Designing a minibinder against a DUF6884 domain-containing protein

The target is a DUF6884 domain-containing protein from Bacillaceae.

Target sequence: MYVKQLSVIPCGIKKIWDKQPELGPVPAGEAYIGTFHRLCQNYAEMFTDQWVVLSAKHGFLFKEDIVDRNYDVTFNQKNKEIISYDHLREQVKEKGLAQFDELIVLTGKKYKIVINESFDDSMPRSFPLLQCKGIGYMQQLLKKAVEEGKPLTKENL

Starting binder: FTKEEGLDIMSDFGLSKEESSKYLERLFGEYSEEILVLSVFSLDADEFEELVRLLKKHPDDAKKIADFIEKEIKEDDSEEAKKLREVLKKFRNQ

The two are predicted to dock like this:
């Protein structure tokens, strides 16, 4: 049976306007240019049916959703610009994110609470990168999965 | 992972290789390379992002940077985390 997977990937701090400060609005799929983000994007494209970026400022973004300008907001800050859990729940409903069969979350451990607040407890989810102790291991795992054409499951690990 | 690979990761989070090397050497001296490499293996993506943010905002405050790293690895029993705690202790005691 076909399982429809939604992946959630992190933005990263490095954005296209850091290199092209005069560029105007762009799709979210083009806004985030860090290596870890791109590794997550490559994994998501190869192994899952759809992906969204989770932005601390904008919430969930499909790759075609427009980001107007540069920003510096993360969940690790005390910042009133951080999107509320109520707004994240509204986005899940409005964008149809709960219609997928499971979530594949390619983030670090601090995002786990954000995902758990955004989606109902009954929505299946996995955090395959949390087995890694550090960013170096996280990147190696993503690279290997894409290179070998094998998704990050317990059987492949 | 090498020092160069660690500096590449720092650059991906928005602090150039040149700035990263300069700030880490100024802050940690002879311990700078070991702290960088062990941090790559002890801090996940979110924690490493915050490390880079702190380095950019507080490039002369070794205590703040060391305190952050120690807090994030407090409950980590891995060999890399143990070594990192030992290196930071040596740094503080010099």
């Amino acid at each position: 049976m076909y399982v429809k997977q939604l992946s959630v990937i992190p933005c990263g701090i490095k954005k296209i306007w850091d290199k092209q400060p005069e560029l105007g609005p762009v799709p979210a799929g083009e806004a985030y240019i860090g290596t870890f983000h791109r590794l997550c994007q490559n994994y998501a494209e190869m192994f899952t049916d759809q992906w969204v970026v989770l932005s601390a400022k904008h919430g969930f973004l499909f790759k075609e959703d427009i980001v107007d300008r540069n920003y510096d907001v993360t969940f690790n800050q005390k910042n009133k610009e951080i999107i509320s859990y109520d707004h994240l729940r509204e986005q899940v409903k409005e964008k149809g994110l709960a219609q997928f069969d499971e979530l594949i979350v390619l983030t670090g451990k601090k995002y786990k609470i954000v995902i758990n607040e955004s989606f109902d407890d009954s929505m299946p989810r996995s955090f395959p990168l949390l087995q890694c102790k550090g960013i170096g291991y996280m990147q190696q795992l993503l690279k290997k999965a894409v290179e070998e054409g094998k998704p990050l499951t317990k059987e492949n690990l | 992972f090498t020092k160069e690979e660690g500096l590449d990761i720092m650059s991906d989070f928005g602090l150039s290789k040149e700035e990263s090397s300069k700030y880490l050497e100024r802050l940690f001296g002879e311990y700078s390379e070991e702290i960088l490499v062990l941090s790559v293996f002890s801090l996940d993506a979110d924690e490493f992002e915050e490390l880079v943010r702190l380095l950019k905002k507080h490039p002369d405050d070794a205590k703040k940077i060391a305190d952050f790293i120690e807090k994030e690895i407090k409950e980590d029993d891995s060999e890399e985390a143990k070594k990192l705690r030992e290196v930071l202790k040596k740094f503080r005691n010099q």

Nothing here is measured in a lab: every structure and every outcome is a computed prediction.

What happens if D44→L puts a leucine in the loop just before the binder's helix 4?

Prediction: Binding is predicted to weaken greatly, so the starting design remains the incumbent, the best so far. D44 hydrogen-bonds to the backbone of target K109, which a leucine side chain cannot do. The variant cannot be placed reliably on the target, so blaming that bond is an inference.

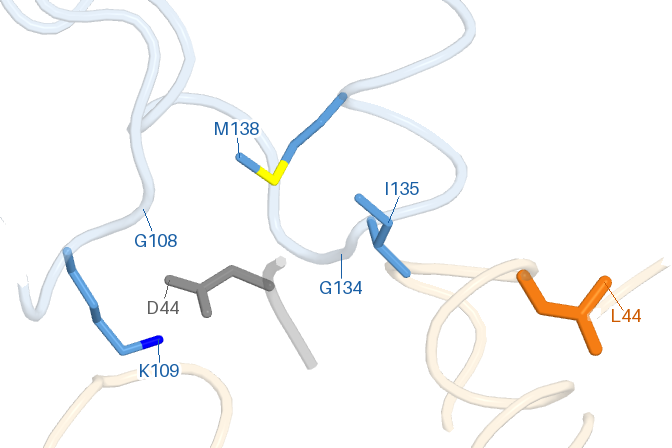
D44→L overlaid on the earlier pose near target K109 and M138, with the old side chain gray, the new one orange and target residues blue. The close-ups each come from a single predicted structure, whose polar contacts are dashed; the text counts only contacts that most of the models share.

How does E47→Q, in helix 4, affect the binder?

Prediction: Predicted affinity decreases. E47 forms a salt bridge with target K109, whereas glutamine only grazes that lysine, and binder A45 loses contact with target M138. The two side chains are similar in size, which points to the missing charge as the cause.

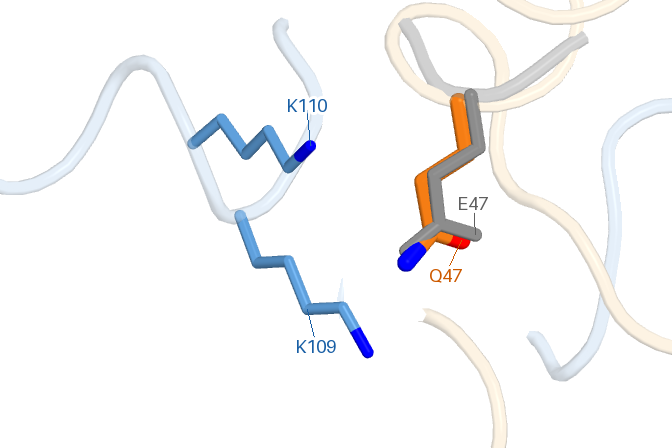
E47→Q beside target K109 and K110.

What about D76→N, in the loop after helix 5?

Prediction: This substitution is predicted to strengthen binding and is carried forward. The aspartate hardly meets target K133, but binder N76 rests against it and hydrogen-bonds to its backbone. An amide can donate a hydrogen bond where a charged carboxylate cannot, which may suit this stretch of backbone.

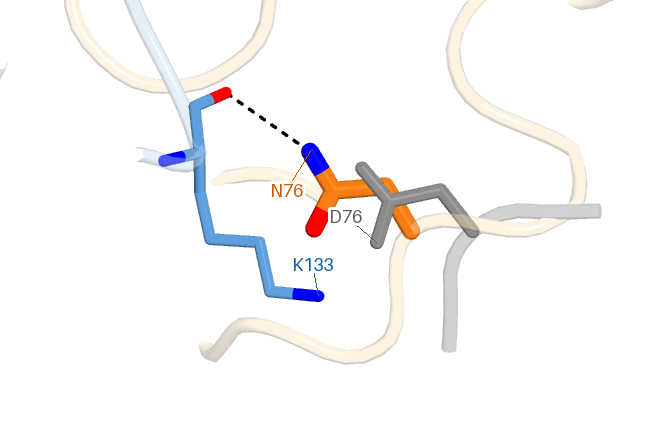
D76→N beside target K133.

What follows when A45→L enlarges a small side chain in helix 4?

Prediction: Leucine is predicted to be tolerated, with no real change, and the incumbent keeps alanine. A45 nestles against target F36, I135 and M138. L45 keeps F36 and trades the other two for target P10. Meanwhile binder D12 gains hydrogen bonds to the backbone of target T35 and F36, and binder D44 leans on target K109. Gains and losses seem to cancel.

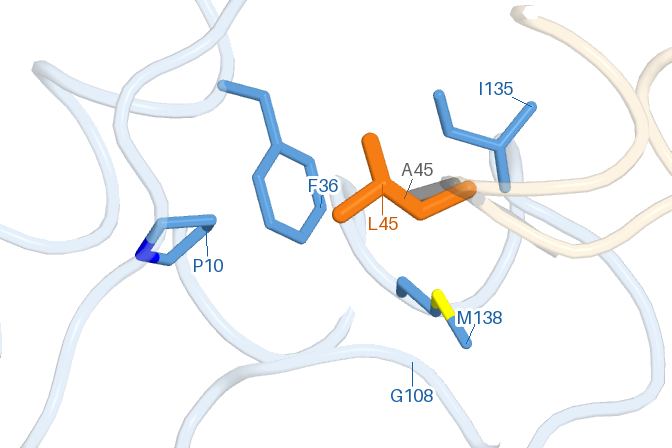
A45→L among target P10, F36, I135 and M138.

One position along the helix, what does D46→L do?

Prediction: The variant is predicted to bind more weakly. D46 lies against target G108, K110 and Y111 and hydrogen-bonds to the K110 backbone. Leucine touches target N76, K110 and Y111 but lacks that bond. Binder I9 and A45 also lose target I135, and A45 loses target M138, so the aspartate may help seat nearby hydrophobic contacts.

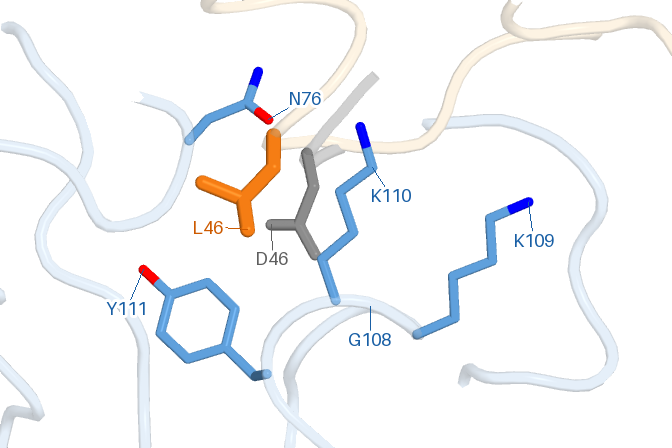
D46→L near target N76, G108, K110 and Y111.

How does helix 4 fare with a tryptophan, A45→W?

Prediction: The substitution is predicted to be damaging. Tryptophan keeps alanine's contacts with target F36 and I135, adds P10 and Y111, and gives up M138. Binder D12 and E49 gain contacts too, but binder D44 loses its hydrogen bond to target K109, binder E72 its salt bridge to target K110, and binder S78 its contact with target K133. The site apparently accommodates leucine, while a bulky double ring disturbs the surrounding interface.

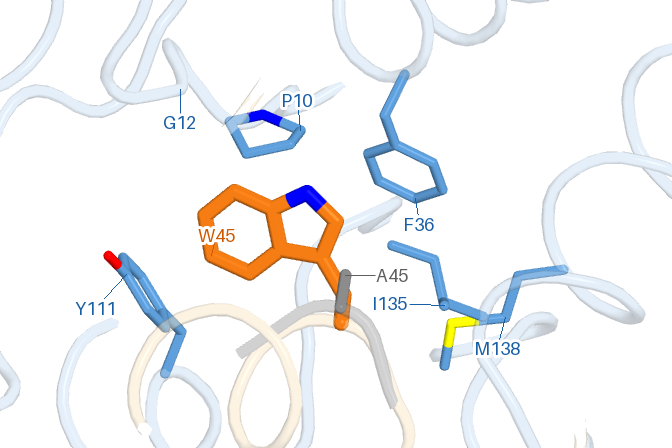
A45→W among target P10, F36, Y111, I135 and M138.

Suppose L43→D places an acid in the loop before helix 4. What then?

Prediction: Predicted affinity decreases sharply. The backbone of L43 hydrogen-bonds to that of target I135, and the variant has no dependable bound arrangement to compare. Aspartate has the same backbone atoms, so the bond alone does not explain this. Perhaps leucine holds the loop in shape, or a charge is costly in these partly nonpolar surroundings.

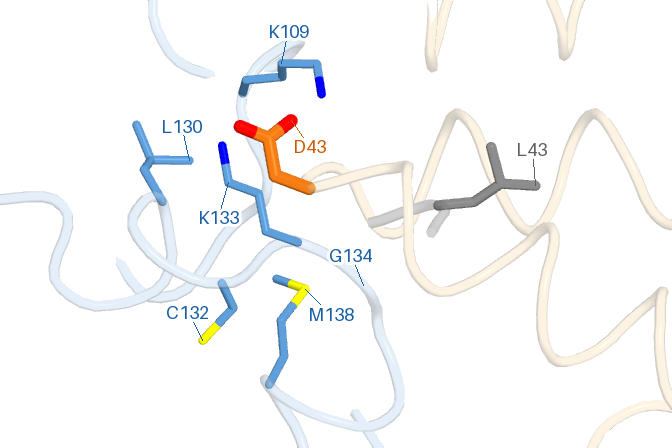
L43→D overlaid on the earlier pose near target L130, K133, G134 and M138.

What is the effect of S21→K, in helix 2?

Prediction: Predicted binding is essentially unchanged, and the incumbent stands. Neither serine nor lysine keeps up any contact with the target, so the extra length and charge probably have nothing there to act on.

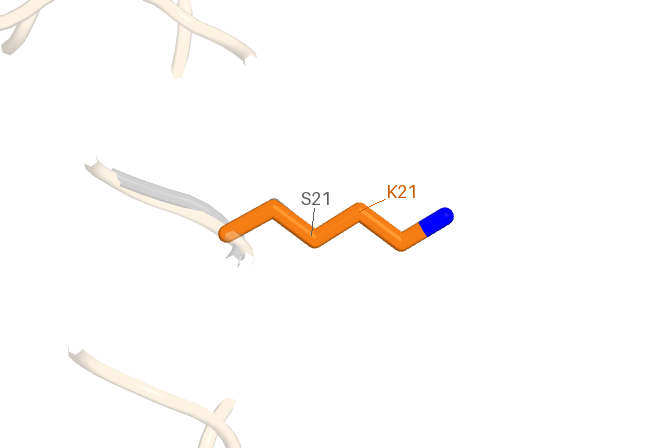
S21→K, with no target residue close enough to be drawn.

What comes of adding a hydroxyl to a ring in helix 3, with F41→Y?

Prediction: This variant is predicted to bind more tightly and becomes the incumbent. F41 lies against target G136 and Y137. Y41 keeps the Y137 contact and forms a backbone-to-backbone hydrogen bond with target G134, although binder A45 loses target I135 and binder S78 loses target K133. The new bond does not involve the hydroxyl, so the benefit may come from a small shift in how the helix sits.

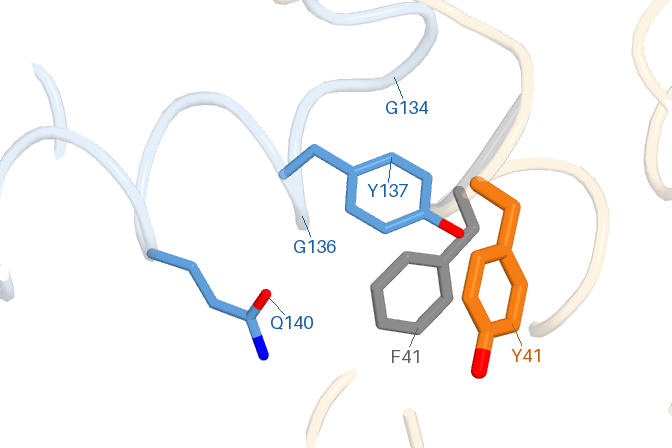
F41→Y near target G134, G136, Y137 and Q140.

Farther along helix 4, how does R53→H turn out?

Prediction: It is predicted to weaken binding. R53 stretches past target I13, touching it, and forms a salt bridge with target D72. Histidine, shorter and mostly neutral, merely brushes target Q77. Binder A45 regains target I135 and binder E50 pairs with target K110, but these apparently do not make up for arginine's reach and charge.

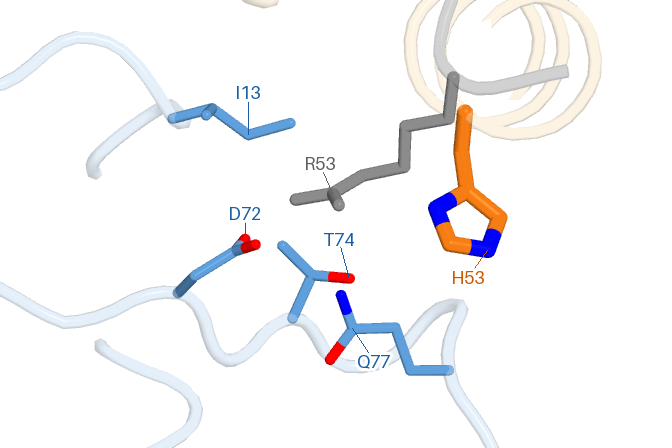
R53→H near target I13, D72 and Q77.

What should we expect from V40→S, in helix 3?

Prediction: The serine variant is predicted to bind more weakly. Both residues make the same backbone hydrogen bonds with target I135 and G136, so their own contacts do not explain the difference. Elsewhere, binder F1 parts from target Q140 and binder R53 from target I13. Valine's nonpolar bulk may help support the binding surface.

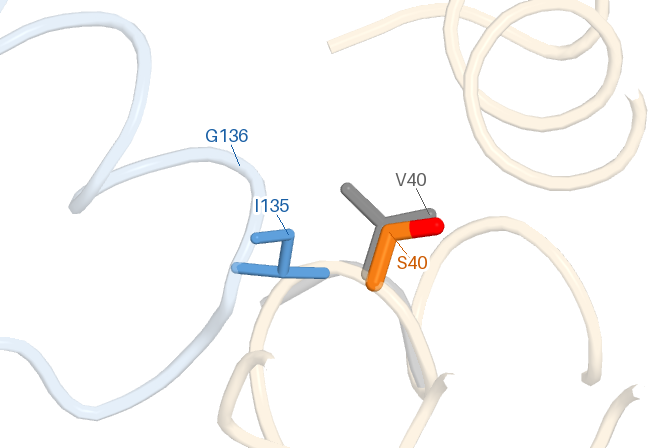
V40→S beside target I135 and G136.

How does the loop substitution D44→L behave now that the binder carries N76 and Y41?

Prediction: It is again predicted to be severely damaging. In this incumbent, D44 engages target K109 through both a hydrogen bond to its backbone and a salt bridge, and also touches target M138. The leucine variant once more has no trustworthy placement. The same result in two backgrounds suggests that the carboxylate anchors this loop.

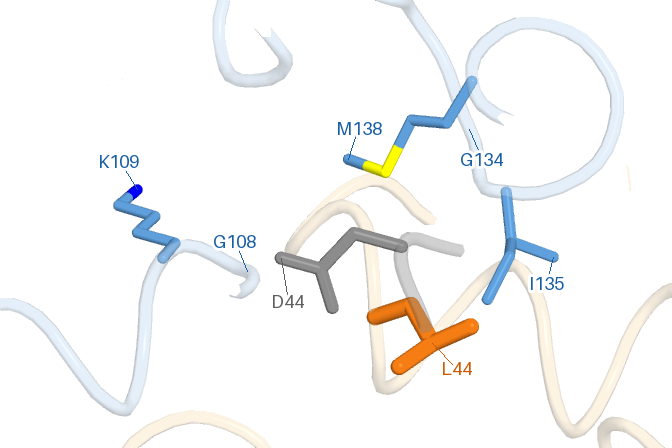
D44→L near target G108, K109, I135 and M138.

At the binder's N-terminus, what does F1→H do?

Prediction: Predicted affinity increases, and H1 joins the incumbent. F1 rests on target G136, Y137 and Q140, while histidine only skims Y137. Binder Y41 now contacts target G136 and hydrogen-bonds to target Q140, giving up its backbone bond to G134, and the bond from binder N76 to the backbone of target K133 reappears. Withdrawing the phenyl ring may leave room for the tyrosine, so a residue that touches less can still help.

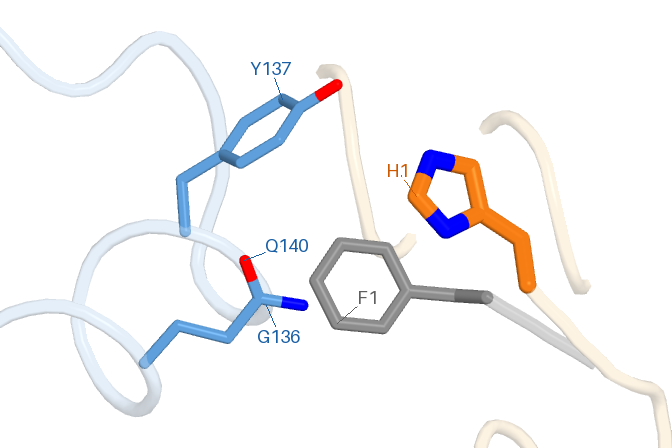
F1→H near target G136, Y137 and Q140.

What happens when E80→L makes a position in helix 6 nonpolar?

Prediction: The substitution is predicted to be tolerated, without gain, and is not kept. E80 lies against target Y137 and hydrogen-bonds to it, whereas leucine scarcely reaches it. That bond seems to contribute little, perhaps because water can satisfy both partners just as well.

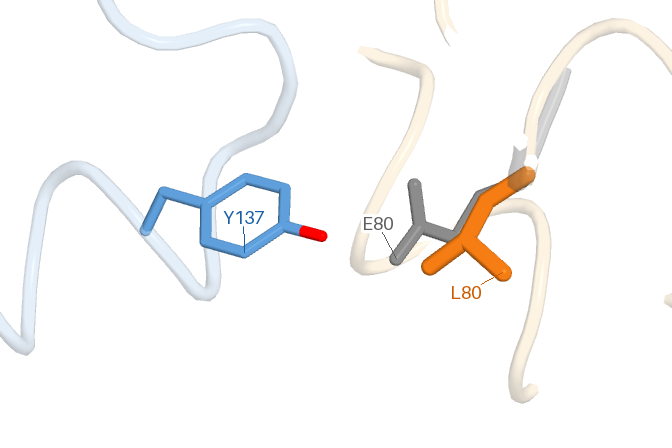
E80→L beside target Y137.

And if E80→D keeps the acid there but shortens it?

Prediction: Predicted affinity stays about level, so E80 remains. Aspartate preserves the hydrogen bond to target Y137 but not the packing. Together with the leucine trial, this suggests a permissive position.

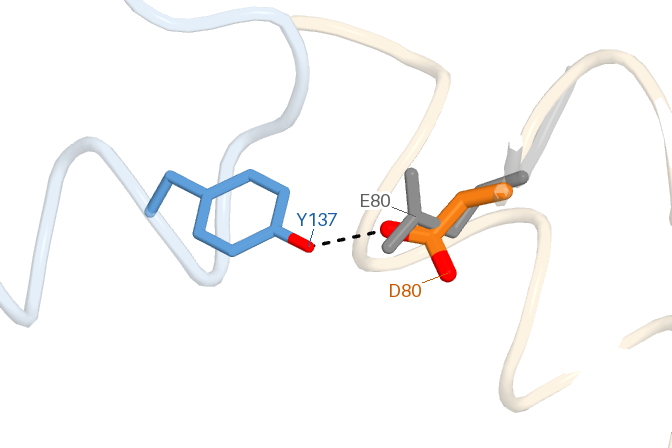
E80→D beside target Y137.

What does reversing a charge in helix 4 with E47→K bring?

Prediction: Binding is predicted to weaken. The salt bridge to target K109 disappears, and binder K47 finds no lasting partner. Binder D44 also loses its hydrogen bond to the K109 backbone and its contact with target M138, although binder L43, D46 and E49 pick up hydrogen bonds. As with glutamine, the likely cost is the absence of a negative charge facing K109.

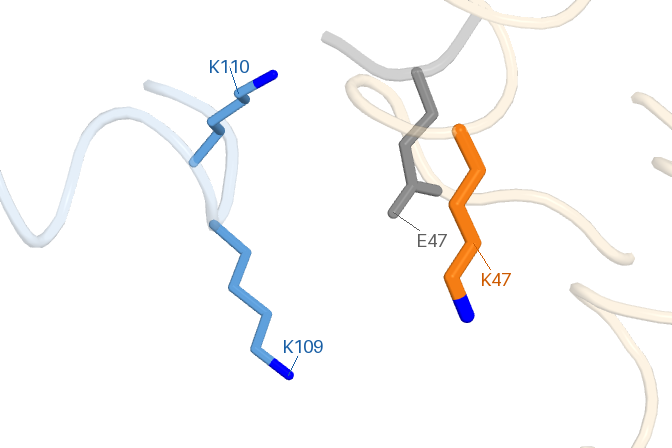
E47→K beside target K109 and K110.

Over in helix 1, how does D12→I fare?

Prediction: It is predicted to be damaging. D12 touches target G34 and T35 and hydrogen-bonds to T35 and to the backbone of T35 and F36. Isoleucine retains only packing against T35, and new contacts from binder E49 to target G12 and binder R53 to target Q77 do not compensate. Aspartate is well suited to capping exposed backbone amides at the start of a helix, which may be its role here.

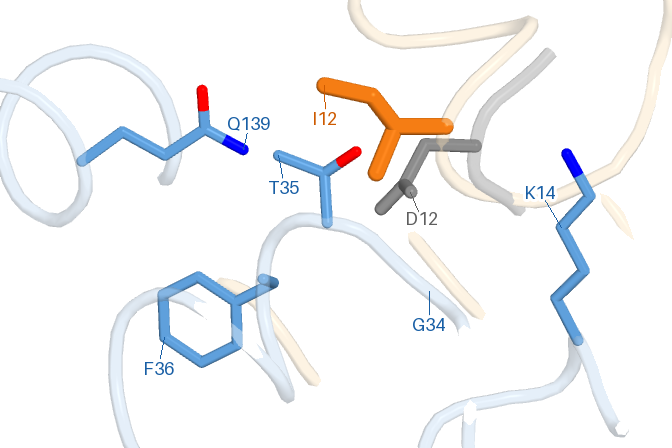
D12→I near target G34, T35 and F36.

The best design overall carries D76→N, F41→Y and F1→H. It is predicted to bind far more tightly than the starting binder, and its interface is modelled with confidence.

Final binder: HTKEEGLDIMSDFGLSKEESSKYLERLFGEYSEEILVLSVYSLDADEFEELVRLLKKHPDDAKKIADFIEKEIKENDSEEAKKLREVLKKFRNQ

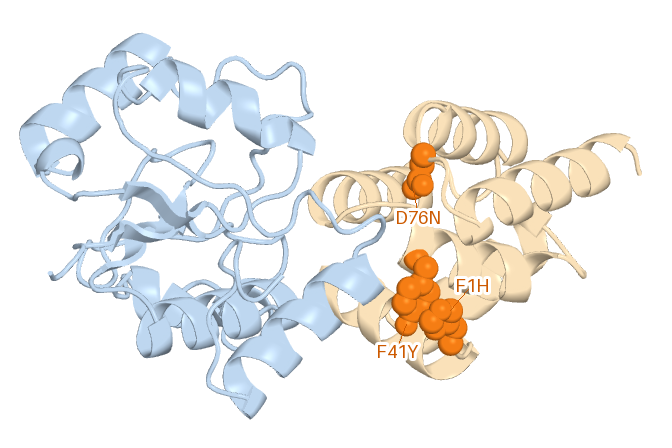
The final complex, with the target pale blue, the binder pale orange and the side chains from F1→H, F41→Y and D76→N as orange spheres.

So what does this target want from a binder? The predictions favor acids facing target G108 to Y111: D44 above all, with D46 and E47 beside it. They also favor D12 against target T35 and F36, and the long, positive R53 opposite target D72. Around target I135 to Q140, they favor V40 and L43, whose backbones bond to the target's, along with tyrosine at binder position 41 and histidine over phenylalanine at position 1. Binder position 76 does better with an amide than an acid against target K133. Alanine or leucine serves at position 45, and positions 21 and 80 accept the substitutions tried.

The predictions argue against trading the aspartates at binder positions 12, 44 and 46 for hydrophobic residues, removing the negative charge at 47, or putting histidine at 53, serine at 40, tryptophan at 45 or, especially, aspartate at 43. What they favor throughout is a binder that meets the target's exposed backbone with hydrogen bonds and its charged side chains with opposite charges, around a small nonpolar patch that is covered without being crowded.